# A Nanobody on an Acidic Helix End: A Case Study in Interface Chemistry

The target is UPF0122 protein IAD46_01350, from the Terrabacteria group; the binder is a nanobody of 124 residues.

Target sequence: MTIEKRAELIDCYDAYRSLLTPKQQIYFEAYYFDDWSITEIALNHAVSRNAVFDQIKRVSAILEEYEEKLAFIAKRKKIEELDIPQSIKEKILEIIKE

Starting nanobody: QVQLVESGGGLVQAGDSLRVSCAGSGFSSSFKLMGWFRQAPGKEREFVASIRLSGLILYADSVRGRFTISRDNAESMMYLQMNSLKPEDTAVYYCAASSSSSSSSRKASNYAYWGQGTQVTVSS

Modelled complex:
């Protein structure tokens, strides 16, 4: 995974985390944010390493599908680039972040 | 505006238990990460425990099995139950919070909001 793809995936997680189950959130956060190894996650949840790997890949694919369909990240970037007062941008972005 | 206030610190003897609390004001479910750090005299602030909105919990090795972190989002509270206290647990304990989920819970620099601290002293 490239640095750019990792950064995009993290942005998608920040945008769409509420649509994931708690288990999906925990696996993603442990792996990507708290640097747990696949083995550590597997031991902690009493599952195989392959099951953990498959779940992390599945969560990643779900997040990418949400952005493909909803384009929240892409739309946010376009709003930030508009030639309008910063106070208006902030109000629009706050509404979208809900 | 966000404020964090710790309470429950005090003087106890080795082997005792103590519960410290962190109350948030201006708080909603926006805190995706909360944690406890501590600082002993002459030492750097160190990670103690963290809890994410997802329920993911981490502990420093020095406290694992003795300390329990929890949070109550409805009451805007976070707790640290400290059992089997040792003199080396003596420190000022700080609660901290971040509105971001995309950073390591172990690094103090990833937390935007901090309380004033509460003193915990464990005598032998």
């Amino acid at each position: 995974m490239t640095i750019e793809k990792r950064a995009e995936l993290i942005d998608c997680y920040d945008a769409y985390r509420s649509l994931l189950t708690p288990k999906q959130q925990i696996y993603f956060e442990a792996y990507y944010f708290d640097d747990w190894s696949i083995t550590e996650i597997a031991l902690n949840h009493a599952v195989s390493r392959n099951a953990v790997f498959d779940q992390i890949k599945r969560v990643s694919a779900i997040l990418e599908e949400y952005e493909e369909k909803l384009a929240f990240i892409a739309k946010r970037k376009k709003i930030e680039e508009l030639d309008i007062p910063q106070s208006i941008k902030e109000k629009i972005l706050e509404i979208i972040k809900e | 505006q966000v404020q964090l206030v710790e309470s429950g610190g005090g003087l106890v003897q080795a082997g005792d238990s103590l519960r410290v609390s962190c109350a948030g004001s201006g708080f909603s479910s926006s805190f995706k990460l909360m944690g406890w750090f501590r600082q002993a005299p002459g030492k750097e602030r160190e990670f103690v425990a963290s809890i994410r909105l997802s329920g993911l919990i981490l502990y420093a090795d020095s406290v694992r099995g003795r300390f329990t972190i929890s949070r109550d989002n409805a009451e805007s509270m976070m707790y640290l139950q400290m059992n089997s206290l040792k003199p080396e647990d003596t420190a000022v304990y700080y609660c901290a919070a971040s509105s971001s989920s995309s950073s390591s819970s172990r690094k103090a620099s990833n937390y935007a909001y901090w309380g004033q601290g509460t003193q915990v002293t464990v005598s032998s």

Every structure here is a computed model, and every reported effect rests on how a structure prediction model scored the interface, not on a laboratory measurement.

## The site on the target

The nanobody is modelled against a helical surface that runs into a short loop. Its character changes from place to place. Target residues Glu29, Asp34 and Asp35 are acidic, while Arg17 is basic. Ile26, Ala30, Phe33 and Trp36 offer nonpolar surface, and Pro22 and Gln25 lie along one edge.

Two binder loops do most of the work in the starting design. In CDR2, Arg52 forms a salt bridge with target Asp34 and packs against Glu29 and Phe33. Leu56 rests on Ile26, Glu29, Ala30 and Trp36, Leu58 contacts Asp34 and Trp36, and Ser54 touches Gln25 and hydrogen-bonds to Glu29. In CDR3, Ser105 and Arg106 both hydrogen-bond to Asp34, and Ser102 packs on Phe33. From CDR1, Lys32 lies against Arg17.

## CDR2 and CDR3 around Asp34

Step 1 combined L53D + S104N, and the pair is predicted to be helpful. Binder Leu53 had made only marginal contact with target Arg17; Asp53 formed a salt bridge with it, though it also sat near the like-charged Glu29. Ser104 had only grazed Phe33 and Asp34, whereas Asn104 hydrogen-bonded to Asp35. Opposite charge at Arg17 and added polarity at Asp35 probably both suit the site, but the two effects were not separated. Both mutations were carried forward.

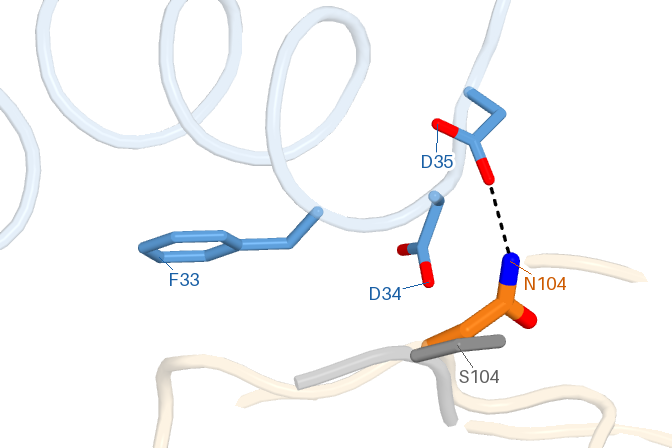
S104N in the binder, with the old side chain in gray, the new one in orange and target residues Phe33, Asp34 and Asp35 in blue. These views use one predicted model apiece and draw its polar contacts as dashes; the text counts only contacts that most of the models share.

Step 2 tested R52G + S105Y. Predicted affinity fell sharply, and the best design so far was kept. Arg52 had bridged to target Asp34 and packed on Glu29 and Phe33; Ser105 had hydrogen-bonded to Asp34 through its backbone and its side chain. The model gave no reliable placement for the variant. Glycine removes a positive charge that faced acids, a likely part of the loss, but Tyr105 may share the blame.

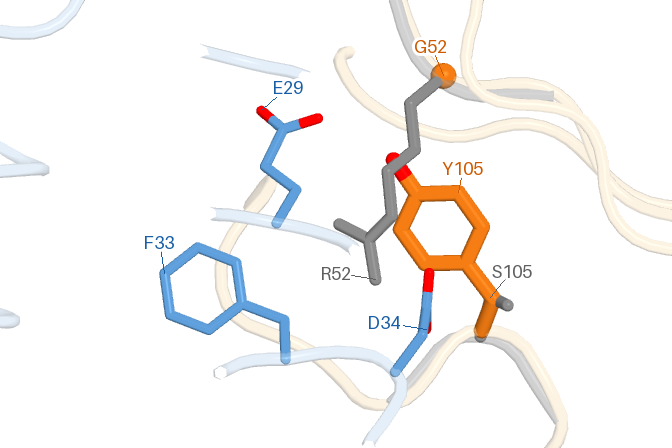
R52G and S105Y, laid onto the earlier design's pose, near target residues Glu29, Phe33 and Asp34.

Step 3 was a single mutation, I57M, which is predicted to be harmless: the score hardly moved. Ile57 made only a glancing contact with target Trp36, and so did Met57. One nonpolar side chain replaced another at the margin, which probably explains the indifference. The mutation was not kept.

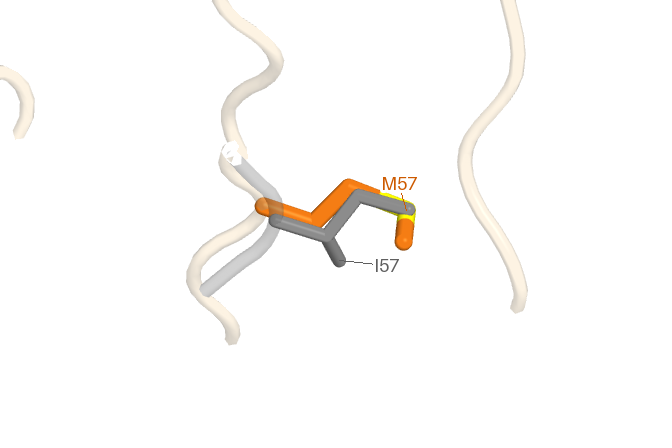
I57M in CDR2, where no target residue is close enough to be drawn.

Step 4 paired S54R + S102T, and the variant scored below the best design so far, which stayed in place. Arg54 gained packing on target Pro22, Gln25 and Ile26 and a hydrogen bond to Gln25, but lost the bond Ser54 had made to Glu29 and came close to Arg17. Thr102 kept the contact with Phe33 and added Ile10 and Asp14. Repulsion between Arg54 and Arg17 may have outweighed the new contacts, though the pair leaves this open.

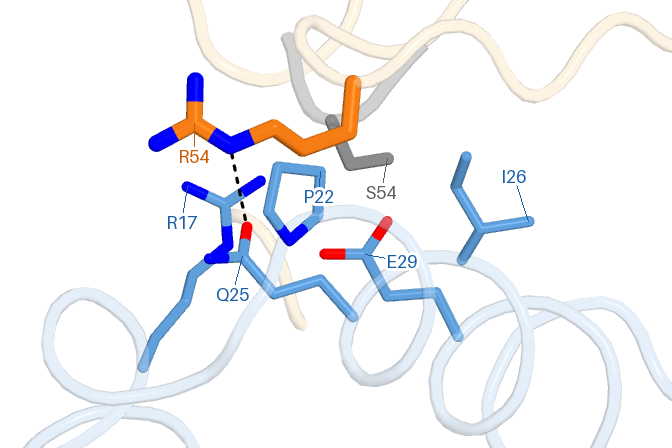
S54R in CDR2, with target residues Arg17, Pro22, Gln25, Ile26 and Glu29.

Step 5 brought in R52H + R106K. By the model, this variant is much less likely to bind, and it was dropped. Arg52 had held the salt bridge to target Asp34, while the side chain of Arg106 had hydrogen-bonded to that residue's backbone. No trustworthy pose emerged to show what replaced them. Histidine is smaller than arginine and carries a full positive charge less readily, which may have weakened the match to the acids; the contribution of Lys106 is unknown.

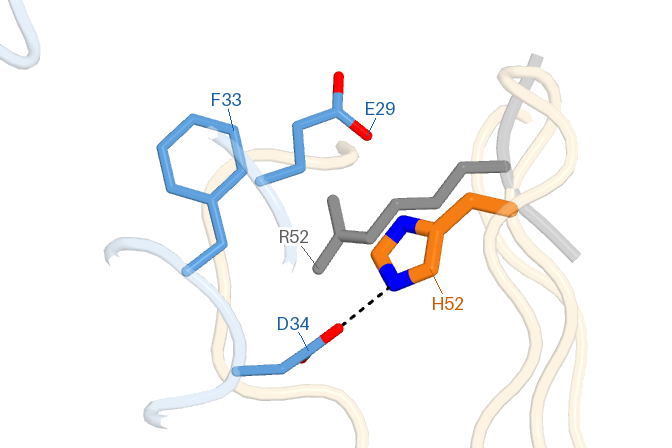
R52H in CDR2, beside target residues Glu29, Phe33 and Asp34.

## The CDR2 tip over Ile26 and Trp36

Step 6 joined S54Y + L56K, and is predicted to be strongly harmful; neither mutation was retained. Ser54 had contacted target Gln25 and Glu29, and Leu56 had covered Ile26, Glu29, Ala30 and Trp36. The variant's own arrangement could not be modelled with confidence. Putting a charged lysine where leucine met nonpolar surface is a plausible cause, but this step alone cannot separate it from the bulk of Tyr54.

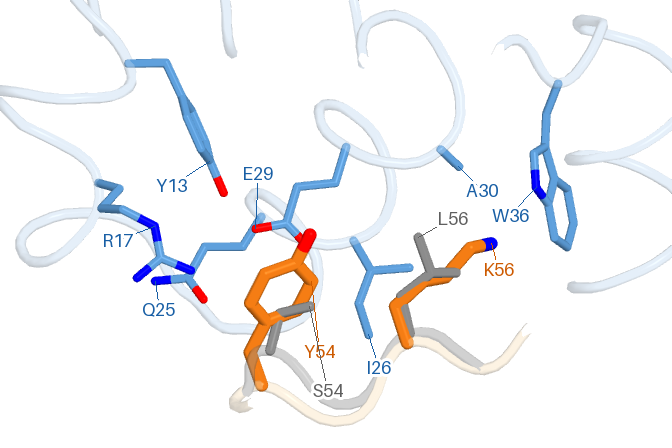
S54Y and L56K, laid onto the earlier design's pose, near target residues including Ile26, Glu29, Ala30 and Trp36.

Step 7 made L56K by itself. The variant is predicted to bind far more weakly, so Leu56 remained. This isolates the lysine: it is enough to cause a large loss without any change at position 54. The pose was again uncertain, but the likely reason is that a charged side chain is a poor substitute for leucine beside target Ile26, Ala30 and Trp36.

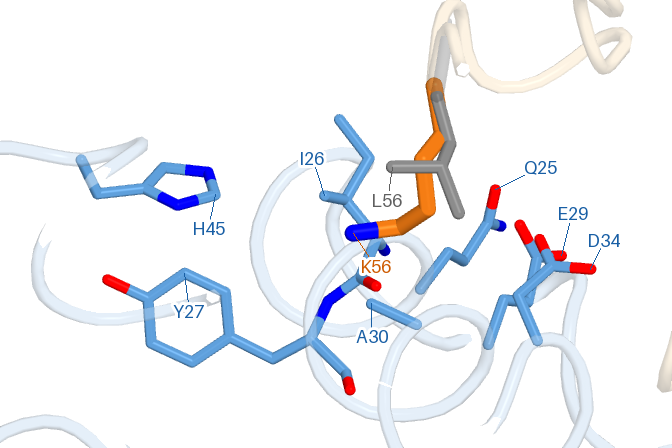
L56K alone, laid onto the earlier design's pose, near target residues including Ile26, Glu29 and Ala30.

Step 8 introduced D53R + G55R, and the result scored far below the best design so far, which was left unchanged. Asp53 had formed the salt bridge with target Arg17, and Gly55 had lightly touched Ile26. The model did not commit to a pose for the variant. Arg53 would place positive charge where an acid had paired with Arg17, a probable source of trouble, but the added bulk and charge of Arg55 cannot be ruled out.

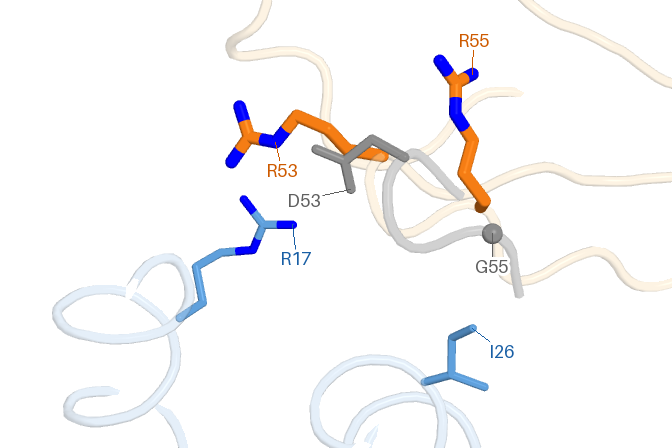
D53R and G55R in CDR2, with target residues Arg17 and Ile26.

## CDR3 between Arg17 and Asp35

Step 9 changed one residue, N104D, and is predicted to be harmful; Asn104 was kept. The hydrogen bond from Asn104 to target Asp35 disappeared, and Asp104 lay close to both Asp34 and Asp35. Binder Arg106 picked up a salt bridge with Asp35, while Lys32 lost its packing on Arg17. Repulsion between acids probably cost more than the new salt bridge returned.

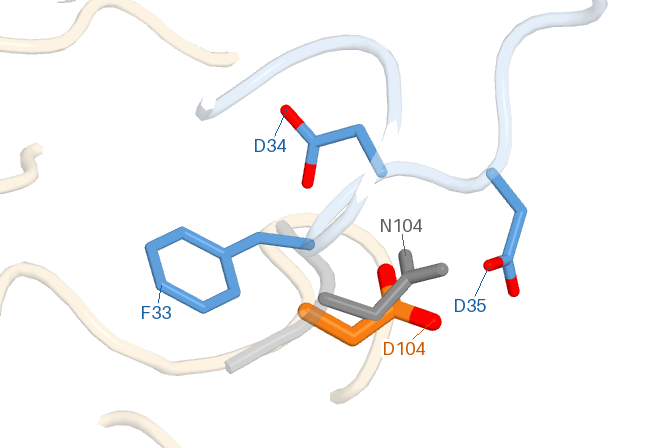
N104D in CDR3, with target residues Phe33, Asp34 and Asp35.

Step 10 tried S54D + S101R. Predicted affinity dropped by a large margin, and both serines stayed. Ser54 had touched target Gln25 and hydrogen-bonded to Glu29; Ser101 had packed on Arg17. The new contacts could not be read with confidence. Each mutation adds a charge near a target residue of the same sign, which may explain the loss, but the two were not tested apart.

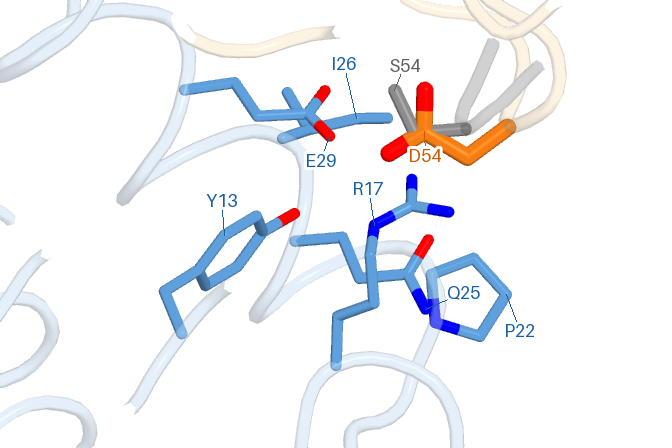
S54D in CDR2, laid onto the earlier design's pose, near target residues including Arg17, Gln25 and Glu29.

Step 11 put R52K together with S101Q, and the model rated the variant much less likely to bind. It was not carried forward. Lys52 keeps the positive charge that Arg52 had directed at target Asp34, so charge alone may not be enough here. That reading is tentative, because Ser101 changed too and the pose was unreliable.

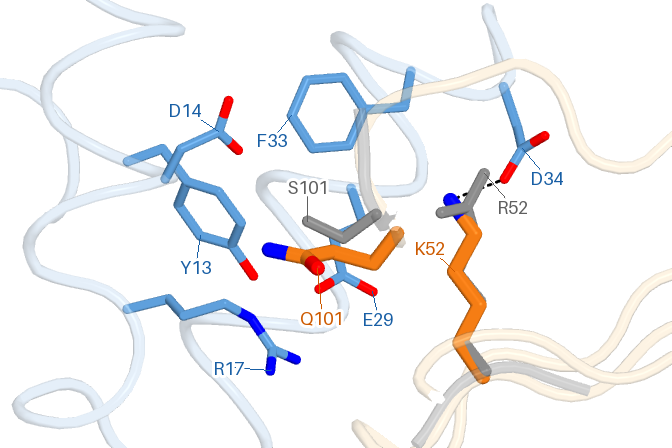
R52K and S101Q, with target residues including Arg17, Glu29, Phe33 and Asp34.

## Both loops across the whole surface

Step 12 returned to a single position with L56Y, which is predicted to be strongly harmful; Leu56 stayed. Tyr56 still packed on target Ile26 and Ala30 and gained hydrogen bonds to Asp34 and Trp36, but its packing on Glu29 and Trp36 was gone. Elsewhere, Lys32 no longer packed on Arg17, nor Ser54 on Gln25. The larger, more polar tyrosine seems to have disturbed neighboring contacts that the smaller leucine allowed.

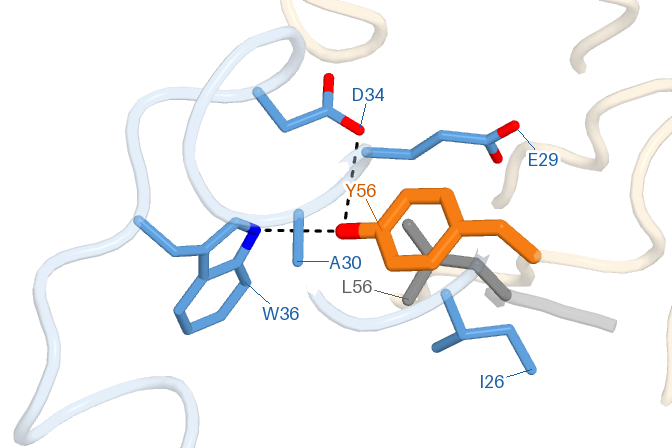
L56Y in CDR2, with target residues Ile26, Glu29, Ala30, Asp34 and Trp36.

Step 13 combined S54G + R106Y, and the variant is predicted to bind far more weakly. The best design so far stood. Glycine has no side chain to replace Ser54's hydrogen bond to target Glu29, and tyrosine lacks the positive charge of Arg106, which had bonded to the backbone of Asp34. Either loss could matter; without a dependable pose, they cannot be ranked.

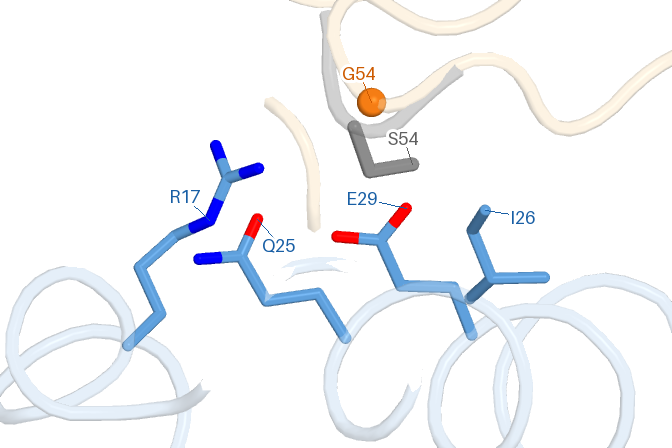
S54G in CDR2, with target residues Arg17, Gln25, Ile26 and Glu29.

Step 14 tested S101Y + S105K. It scored far below the best design so far and was set aside. Ser101 had packed on target Arg17, and Ser105 had bonded to Asp34. Lysine near an acid might have looked favorable on charge alone, so the result is not simply explained, and the model offered no confident pose to help.

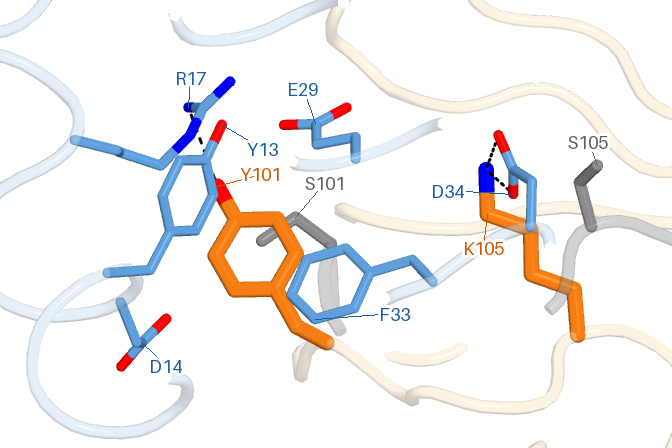
S101Y and S105K in CDR3, with target residues including Tyr13, Arg17, Phe33 and Asp34.

Step 15 altered only S103G, and it is predicted to be helpful. Gly103 was carried forward. Ser103 had made only slight contact with target Phe33 and Asp34, and Gly103 did the same. The contacts therefore do not explain the gain.

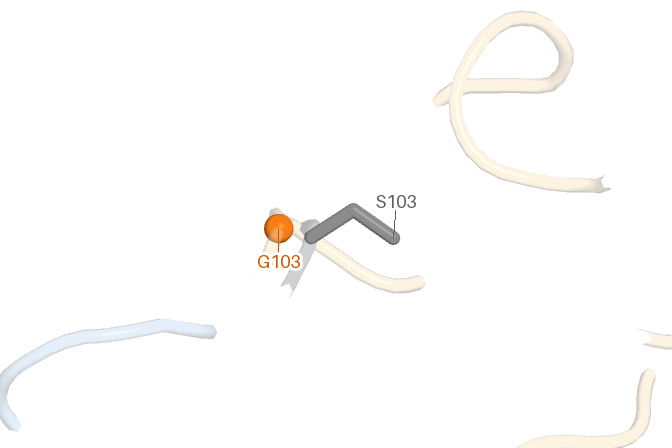
S103G in CDR3, where no target residue is close enough to be drawn.

Step 16 paired S101Y + N104S, and predicted affinity fell steeply; neither mutation was kept. Tyr101 packed on target Tyr13, Asp14 and Arg17 and hydrogen-bonded to Asp14, a richer set of contacts than Ser101 had made. Against that, Ser104 lost the hydrogen bond to Asp35, and Lys32 lost its packing on Arg17. The lost contacts may contribute, but they do not clearly account for so large a drop.

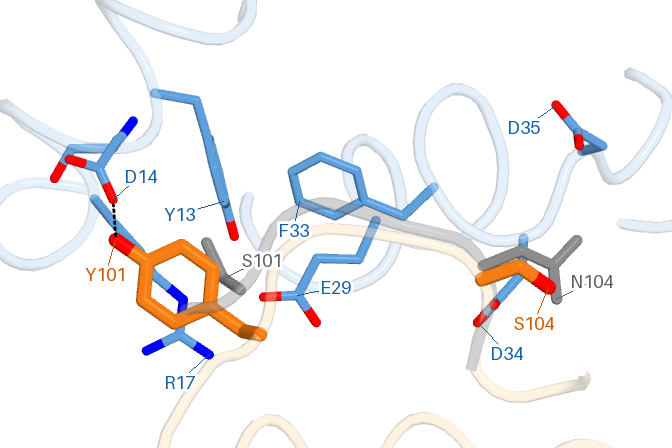
S101Y and N104S in CDR3, with target residues including Tyr13, Asp14, Arg17 and Asp35.

Step 17 joined L58H + S102M and left the score essentially unchanged, so the best design so far was retained. His58 kept its packing on target Trp36 and added a hydrogen bond there, but gave up contact with Asp34. Met102 exchanged Phe33 for Ile10 and Asp14. Gains and losses may simply have balanced.

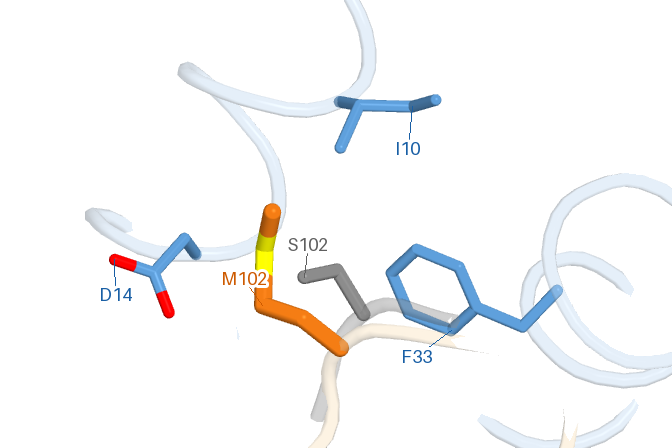
S102M in CDR3, with target residues Ile10, Asp14 and Phe33.

Step 18 brought together S54N + L58N, and the variant is predicted to bind more tightly. Both mutations were carried forward. Asn54 kept the hydrogen bond to target Glu29, added one to Gln25, and packed on Pro22, Gln25 and Ile26. Asn58 still packed on Asp34 and Trp36 and now hydrogen-bonded to both. Nearby, Arg52 gained a salt bridge with Glu29, Ser101 a hydrogen bond to Arg17, and Ser102 one to Asp14. Uncharged polar side chains probably suit this mixed surface, but the pair does not show which asparagine mattered more.

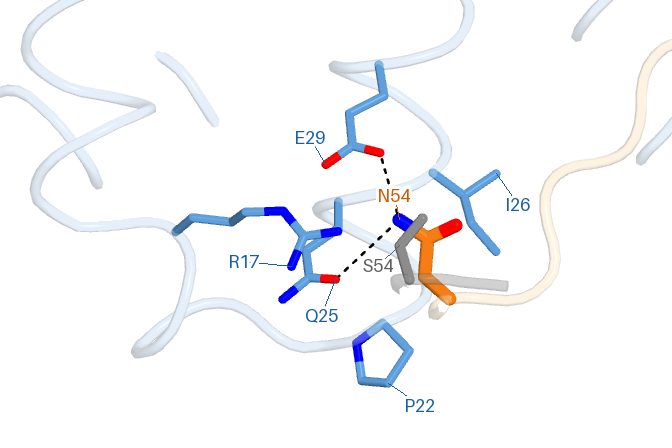
S54N in CDR2, with target residues Arg17, Pro22, Gln25, Ile26 and Glu29.

## The assembled interface

The variant from step 18 is the overall best. It differs from the starting nanobody by L53D, S54N, L58N, S103G and S104N, scores far above it, and has a confidently predicted interface.

Best design: QVQLVESGGGLVQAGDSLRVSCAGSGFSSSFKLMGWFRQAPGKEREFVASIRDNGLINYADSVRGRFTISRDNAESMMYLQMNSLKPEDTAVYYCAASSSSSGNSRKASNYAYWGQGTQVTVSS

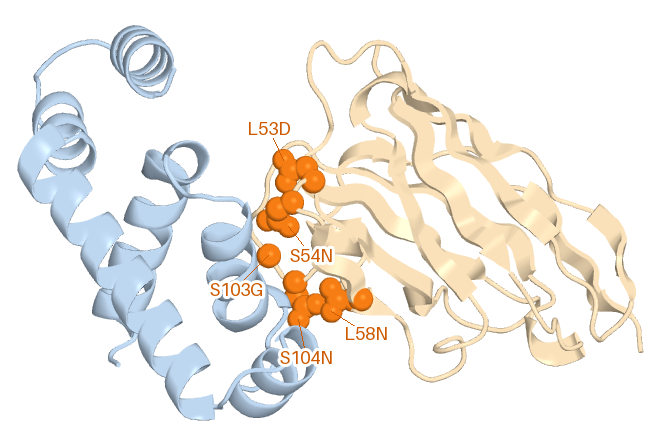
The whole complex, with the target in pale blue, the binder in pale orange, and the side chains that differ from the start shown as orange spheres.

## What this target wants from a binder

The clearest lesson concerns binder position 56. The predictions favor leucine over target Ile26, Glu29, Ala30 and Trp36; lysine and tyrosine each caused a large predicted loss on their own.

Around the acids, they favor arginine at position 52, facing Glu29 and Asp34. Glycine, histidine and lysine all accompanied large losses, though always with a second mutation. Arg106 and Ser105, which both bond to Asp34, are also best left alone on present evidence, with the same caveat. At position 104, asparagine suits Asp35 better than aspartate, which was worse when tested alone.

Near Arg17, the predictions favor aspartate at position 53 and a small serine at 101; arginine at 53, and arginine, glutamine or tyrosine at 101, appeared only in much weaker pairs. At positions 54 and 58, asparagine offers polar contact without charge, but its benefit was seen only for the two together. Arginine, aspartate, tyrosine and glycine at 54 all came in weaker pairs.

Glycine at 103 is favored for reasons the contacts do not reveal, and position 57 tolerated methionine. Overall, the predictions favor matching opposite charges, keeping leucine on the nonpolar patch, and avoiding like charges beside Arg17 or the acids. They also caution that added contacts do not guarantee a better score.